Biochemist: The target is a HicB-like antitoxin protein from Ignavibacteria, possibly just one domain, and the binder is a nanobody.

Target: MNDYLIVIEKTKTGFSAFSPDFPGCIATGKTKKDVERKINDALEFHIEGLKLEGESIPSPRSYSIYKKLSNEKRKTRVV

Starting nanobody, numbered sequentially: EVQLQASGGGLVQPGGSLRLSCAASGIIVSDYITSWYRQAPGKQREVVATISSSDLIIYQDSVEGRFTISRDMAKNTVYLQMNSLKPEDTAVYFCNAWSYDEGGRTYWGQGTQVTVSS

Backbone model:
């Protein structure tokens, strides 16, 4: 895939992921590794669907930075 | 019925500021991933800023440091504070919301026009 941003969040029951460039493209799972695989598969499926419908594919325009806030401990991951 | 209503657009000179509001009903915005998107004439719609249901904030590089996304839980509203506006920020701005619990179902607001020109 192109360099699209993937965000993985720890949840009470496991992990969840999304990509800001693709609204509604999400994955959930019990482990970080499982969610990483699932979100990559979801992105590929979503992009294939856009191509089949003749729609334009979003350009990668999202980037993450670390912010030093007292109560934020999560990292954003680029895949 | 879920509704997102974006407002606050307008005409502003370069260097000016605007605050966009996305008022929601039928959902609680803090349970959703919420984003602002923009679309200039002849261009693809692009994400500008996102605040996740876990309060993680993400910006597009071109707006980082100038735009701030936030929300007001009492008003169930997501804001985009836009400072140091440039002509290239001219676009129709849209808000949306989606969640992990609804399989990625996405709710879109109507657009609000932002025009930055001298």
């Amino acid at each position: 895939m192109n360099d699209y941003l993937i965000v993985i969040e720890k949840t009470k029951t496991g992990f969840s992921a999304f990509s800001p460039d693709f609204p509604g493209c999400i994955a959930t799972g019990k482990t970080k590794k499982d969610v990483e695989r699932k979100i990559n598969d979801a992105l590929e499926f979503h992009i294939e669907g856009l191509k089949l419908e003749g729609e334009s594919i979003p350009s990668p325009r999202s980037y993450s930075i670390y912010k030093k806030l007292s109560n934020e401990k999560r990292k954003t991951r680029v895949v | 019925e879920v509704q997102l209503q974006a407002s606050g657009g307008g005409l502003v000179q370069p260097g000016g500021s605007l605050r966009l509001s996305c008022a929601a009903s039928g959902i609680i915005v803090s349970d959703y991933i919420t984003s602002w998107y923009r679309q200039a004439p002849g261009k693809q719609r692009e994400v500008v800023a996102t605040i996740s249901s876990s309060d993680l904030i993400i910006y597009q590089d071109s707006v980082e440091g100038r735009f701030t996304i936030s929300r007001d839980m009492a008003k169930n509203t997501v804001y985009l504070q836009m400072n140091s506006l440039k002509p290239e920020d001219t676009a129709v701005y849209f808000c949306n919301a989606w969640s992990y619990d609804e399989g990625g179902r996405t709710y879109w607001g109507q657009g609000t026009q932002v025009t930055v020109s001298s």

Where is the site?

Structural biologist: It spans target strands and loops, including E9, F18, P20, P23 and R61, met by both the nanobody's CDRs and its framework. All structures and outcomes here are computed, so they may be mistaken. Each trial alters the nanobody and is compared with the reference, the best design so far.

Biochemist: What does S53H/I58K in CDR2 do?

Structural biologist: It underperforms badly in silico, with no reliable pose. Binder S53 only grazes target E9, but I58 lies against target L5, V7 and F18. A charge on that hydrophobic patch is probably costly, though the histidine may contribute.

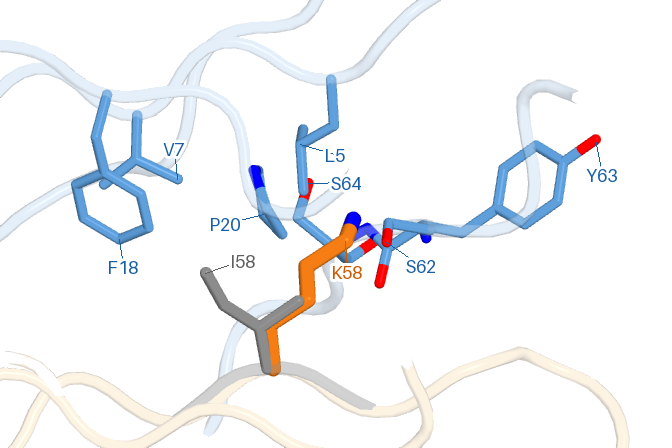
I58K overlaid on the reference pose near target L5, V7 and F18, with the old side chain gray, the new orange and target residues blue. Here and below, any dashes link polar atoms that lie close in one sampled model; the description keeps to bonds found in a majority of the models.

Biochemist: And I58F with G103W in CDR3?

Structural biologist: That also underperforms by a wide margin, and its placement is uncertain. Phenylalanine keeps binder position 58 hydrophobic but enlarges it, while tryptophan replaces a glycine that skims target G24 and I26. Either ring could crowd the interface.

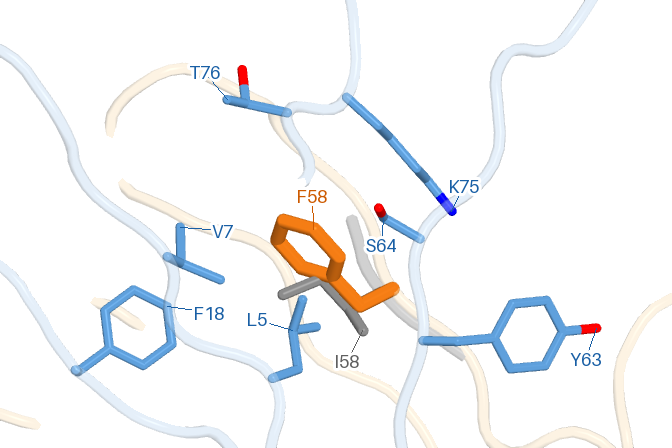
I58F beside target L5, V7, F18 and Y63.

Biochemist: What about S52K/Y100A?

Structural biologist: It heavily underperforms the reference, without a trustworthy pose. Binder S52 in CDR2 and Y100 in CDR3 both hydrogen-bond to target E9 and touch F18, and the tyrosine also covers target S16, A17, I26 and T28. Both hydroxyls and the ring disappear, and lysine's charge apparently cannot compensate.

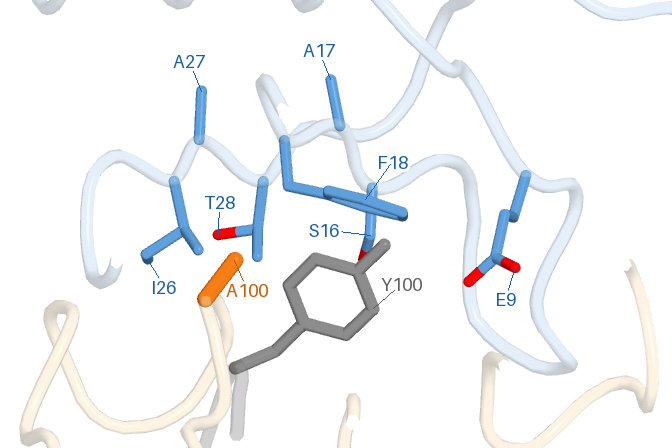
Y100A overlaid on the reference pose near target E9, F18 and I26.

Biochemist: How does S52T/S54Q fare?

Structural biologist: It strongly outperforms the start in silico and becomes the reference. Binder T52 keeps the hydrogen bond to target E9 and the F18 contact, and now nestles against E9 too. Q54 also leans on E9, whereas S54 made a backbone hydrogen bond to target R74. Nearby, binder L56 gains target I65 and binder I57 pairs its backbone with target Y66; framework Q44 adds a hydrogen bond to target S56. The pair may seat CDR2 better, but I cannot divide the credit.

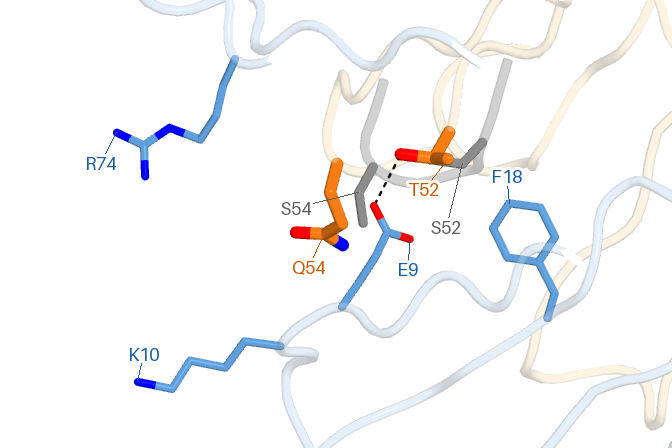
S52T and S54Q with target E9, K10, F18 and R74.

Biochemist: Further along CDR2, what happens with D55G/I57L?

Structural biologist: The pair underperforms in silico. Binder D55 rests against target K68, while glycine finds no lasting partner. L57 touches target K67, and its backbone bonds to target I65 instead of Y66. Binder I33 and T50 lose target F18, and L56 loses I65, suggesting that the strand pairing has slipped.

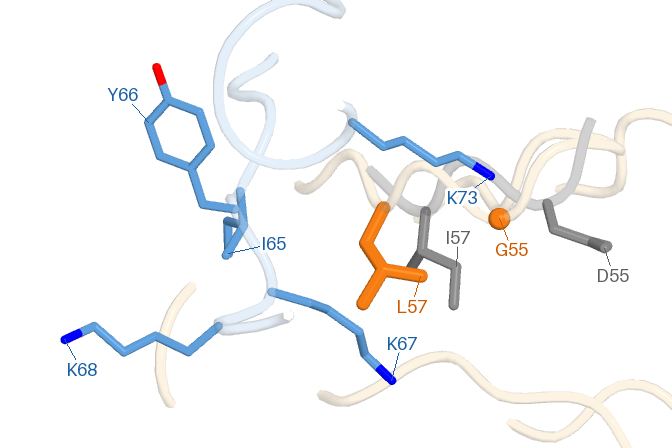
I57L and D55G alongside target I65, Y66, K67 and K68.

Biochemist: And D55G paired with Q54L?

Structural biologist: This one underperforms severely. Leucine still touches target E9 but cannot hydrogen-bond through its side chain, and glycine again lets go of target K68. Binder L56 loses target I65, Q60 loses target Y63, and Q44 loses its bond to the target S59 backbone. Glycine may loosen CDR2 in both trials, though it never appears alone.

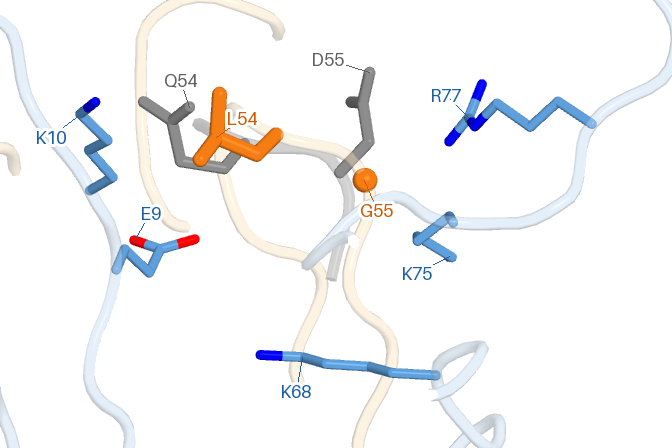
Q54L and D55G near target E9, K10 and K68.

Biochemist: What comes of I58V/Y100K?

Structural biologist: It underperforms the reference greatly, and no dependable pose emerges. Binder I58 now lies against target F18, Y63 and I65, and valine shortens it. Lysine might complement target E9, but is a poor replacement for a ring spread across target T11, S16, A17, F18 and I26.

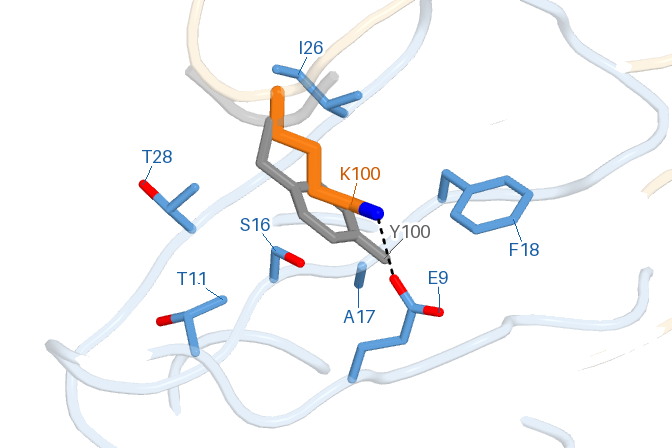
Y100K among target E9, T11, S16, F18 and I26.

Biochemist: How about T50D/G103V?

Structural biologist: In silico it underperforms sharply, with an unresolved placement. Binder T50 in CDR2 touches target F18, so aspartate would put a charge against an aromatic ring. Valine could also restrict the CDR3 backbone where glycine brushes target G24 and I26.

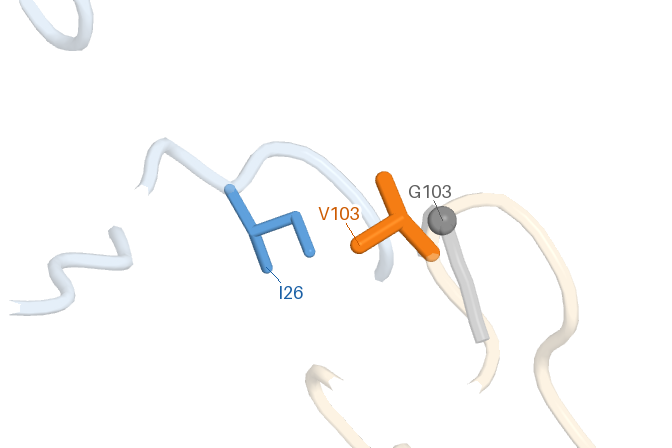
G103V overlaid on the reference pose beside target I26.

Biochemist: And I33P in CDR1 with Q54E?

Structural biologist: They underperform by a long way, leaving the pose in doubt. Binder I33 contacts target F18, and proline may distort its backbone. Glutamate at binder position 54 would bring a negative charge next to target E9. Either could explain it.

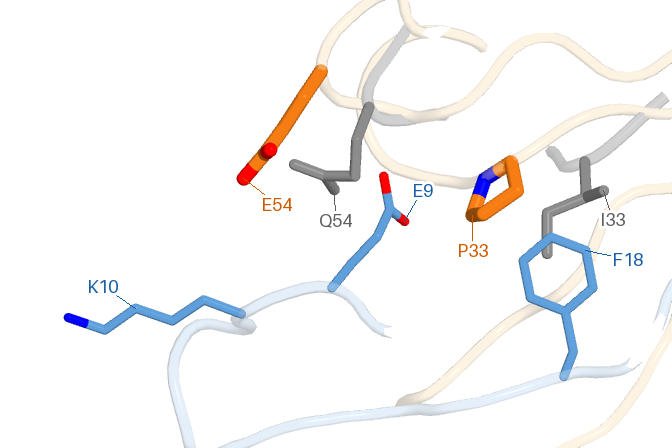
Q54E and I33P with target E9, K10 and F18.

Biochemist: What does I57M/I58V give?

Structural biologist: It roughly ties in silico, so the reference stays. Binder M57 preserves the backbone bond to target Y66 and adds contact with that residue. V58 keeps target Y63 and I65 but loses F18, while binder Y100 settles against target E9. Valine is tolerable here, which points toward Y100K as the trouble in I58V/Y100K.

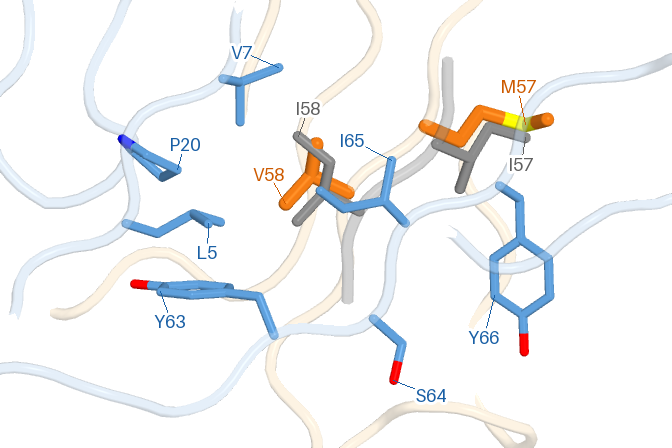
I58V and I57M near target Y63, I65 and Y66.

Biochemist: What about Y59F/Y100I?

Structural biologist: That variant underperforms the reference. In CDR2, binder F59 retains tyrosine's backbone bond to target S64 and its contact with Y66. Binder I100 holds only target S16 and I26, giving up T11, A17, F18 and the hydrogen bond to E9. The contacts suggest position 100 is responsible.

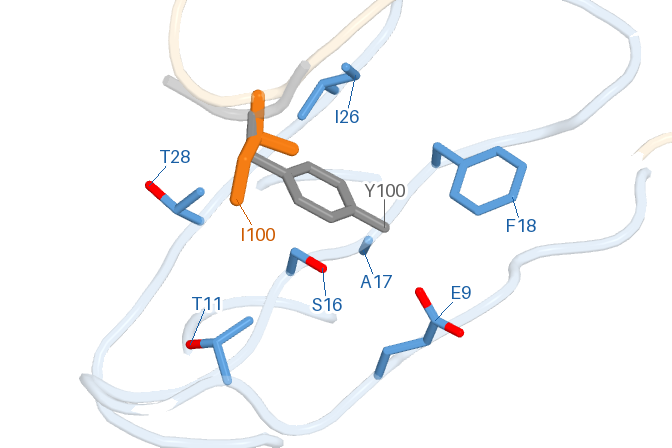
Y100I facing target E9, S16, F18 and I26.

Biochemist: And L56I with N96Y in CDR3?

Structural biologist: It underperforms drastically in silico. The pose shifts, and binder residue 56 leaves target I65 and K67 for E9. Where binder N96 hardly reaches target P23, tyrosine lies against it and hydrogen-bonds to the G24 backbone. Binder I58 gains target L5 and S62, but V47 loses target Y63, and Q44 trades bonds to the target I57 and S59 backbone for one to S56. The new contacts seem not to repay the displacement.

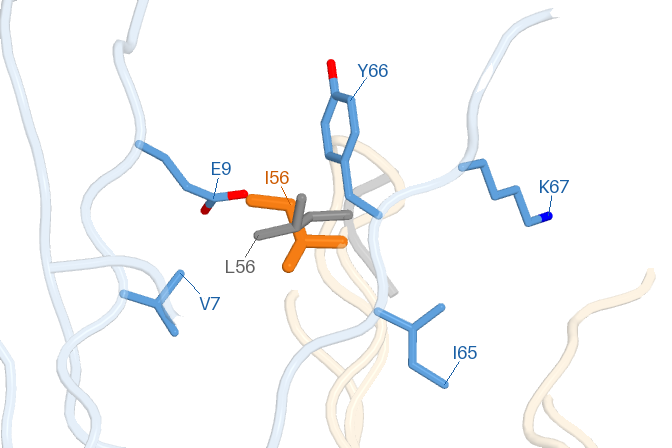
L56I with target E9, I65 and K67.

Biochemist: How does L56M/Y100R do?

Structural biologist: It greatly underperforms and has no convincing pose. Methionine replaces the binder leucine lying on target I65 and K67. Arginine could pair with target E9, but probably fits the surface beside it less well than tyrosine.

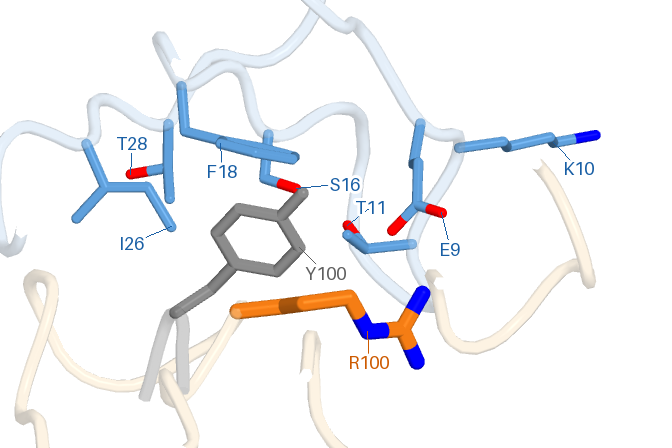
Y100R near target E9, T11, F18 and I26.

Biochemist: And T52N/N96L?

Structural biologist: Here the design underperforms steeply, and cannot be placed reliably. Asparagine can hydrogen-bond, but may not reproduce binder T52's compact fit against target E9 and F18. Leucine removes a polar group from binder position 96, which scarcely meets target P23; the contacts cannot tell us its effect.

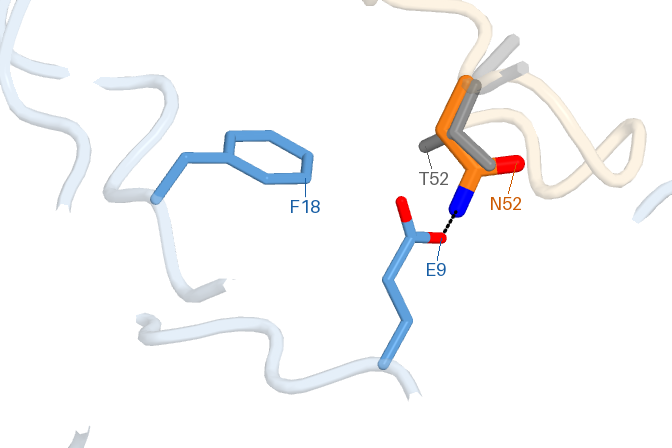
T52N beside target E9 and F18.

Biochemist: What happens with L56F/Y100R?

Structural biologist: It too underperforms by far, with no credible pose. Phenylalanine adds bulk where binder L56 meets target I65 and K67, and tyrosine's hydrogen bond to target E9 is again forfeited. Arginine is the common suspect, so these trials say little about position 56 itself.

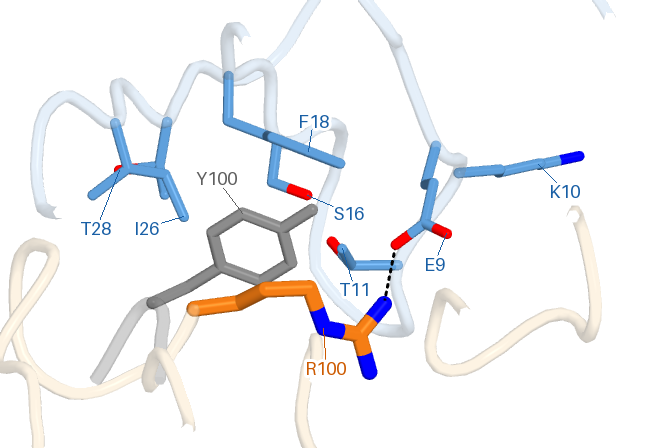
Y100R with target E9, S16, F18 and T28.

Biochemist: Within CDR3, what about W98Q/G103S?

Structural biologist: This pair outperforms the reference in silico and replaces it. Binder W98 touches target F18, whereas glutamine hydrogen-bonds to the target G24 backbone. S103 has no persistent contact. Binder Y100 releases target A17 and F18, but gains contact with E9 and a backbone hydrogen bond to S16. Binder T50 loses F18, and I58 gains target L5. CDR3 seems to reseat with a better polar fit, though neither substitution is isolated.

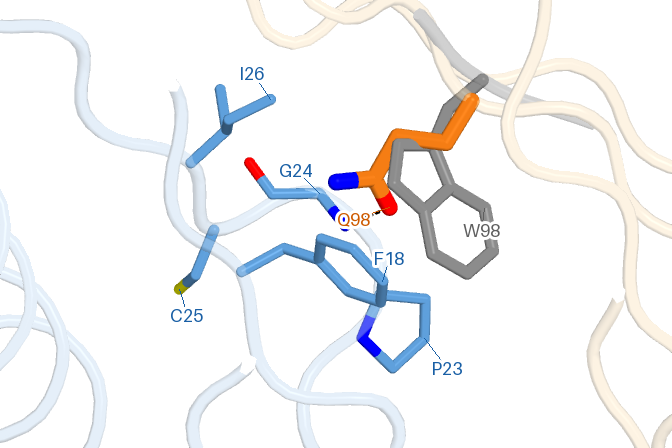
W98Q near target F18, P23 and G24.

Biochemist: And S99Y/G104Q?

Structural biologist: In silico that underperforms massively, without a settled pose. Binder S99 just brushes target I26, and G104 skims target G24 and I26. Such light contacts explain little, but larger side chains might crowd or reshape CDR3.

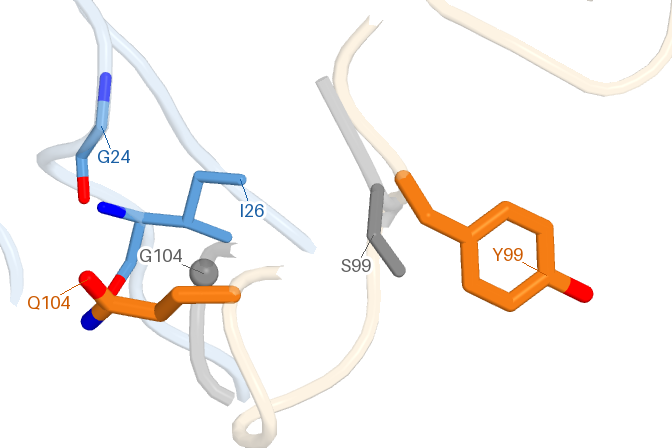
G104Q and S99Y by target G24 and I26.

Biochemist: Which design comes out best overall?

Structural biologist: The one carrying S52T/S54Q/W98Q/G103S. It far outperforms the start in silico, with a confidently predicted interface.

Its sequence: EVQLQASGGGLVQPGGSLRLSCAASGIIVSDYITSWYRQAPGKQREVVATITSQDLIIYQDSVEGRFTISRDMAKNTVYLQMNSLKPEDTAVYFCNAQSYDESGRTYWGQGTQVTVSS

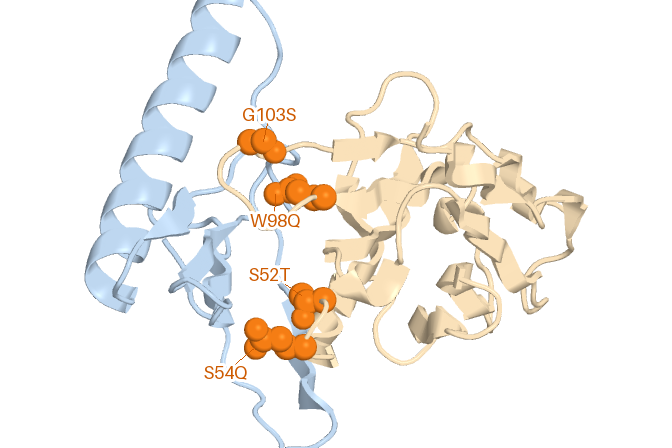
The whole final complex, target pale blue and binder pale orange, with side chains that differ from the start as orange spheres.

Biochemist: What does this target want from a binder?

Structural biologist: The predictions favor neutral hydrogen-bonding side chains around target E9: threonine at binder position 52, glutamine at 54 and tyrosine at 100. In CDR3, they favor Q98 reaching the target G24 backbone, together with a small residue at 103.

They also favor an extended backbone pairing, with binder D55, I57, Y59 and D61 bonding to target K68, Y66, S64 and S62. Alongside it, binder L56 meets target I65 and K67, and position 58 suits isoleucine or valine against target Y63 and I65. Binder I33 covers target F18.

The framework contributes contacts the trials leave untested: binder Y37, V47 and W108 around target P20 and P23, Q44 bonding to the target loop from S56 to S59, and E46 in a salt bridge with target R61.

The predictions argue against replacing binder Y100, glycine at 55, charge at 50, 52, 54 or 58, and extra bulk at 99, 103 or 104. Since every substitution comes paired, these warnings remain inferences.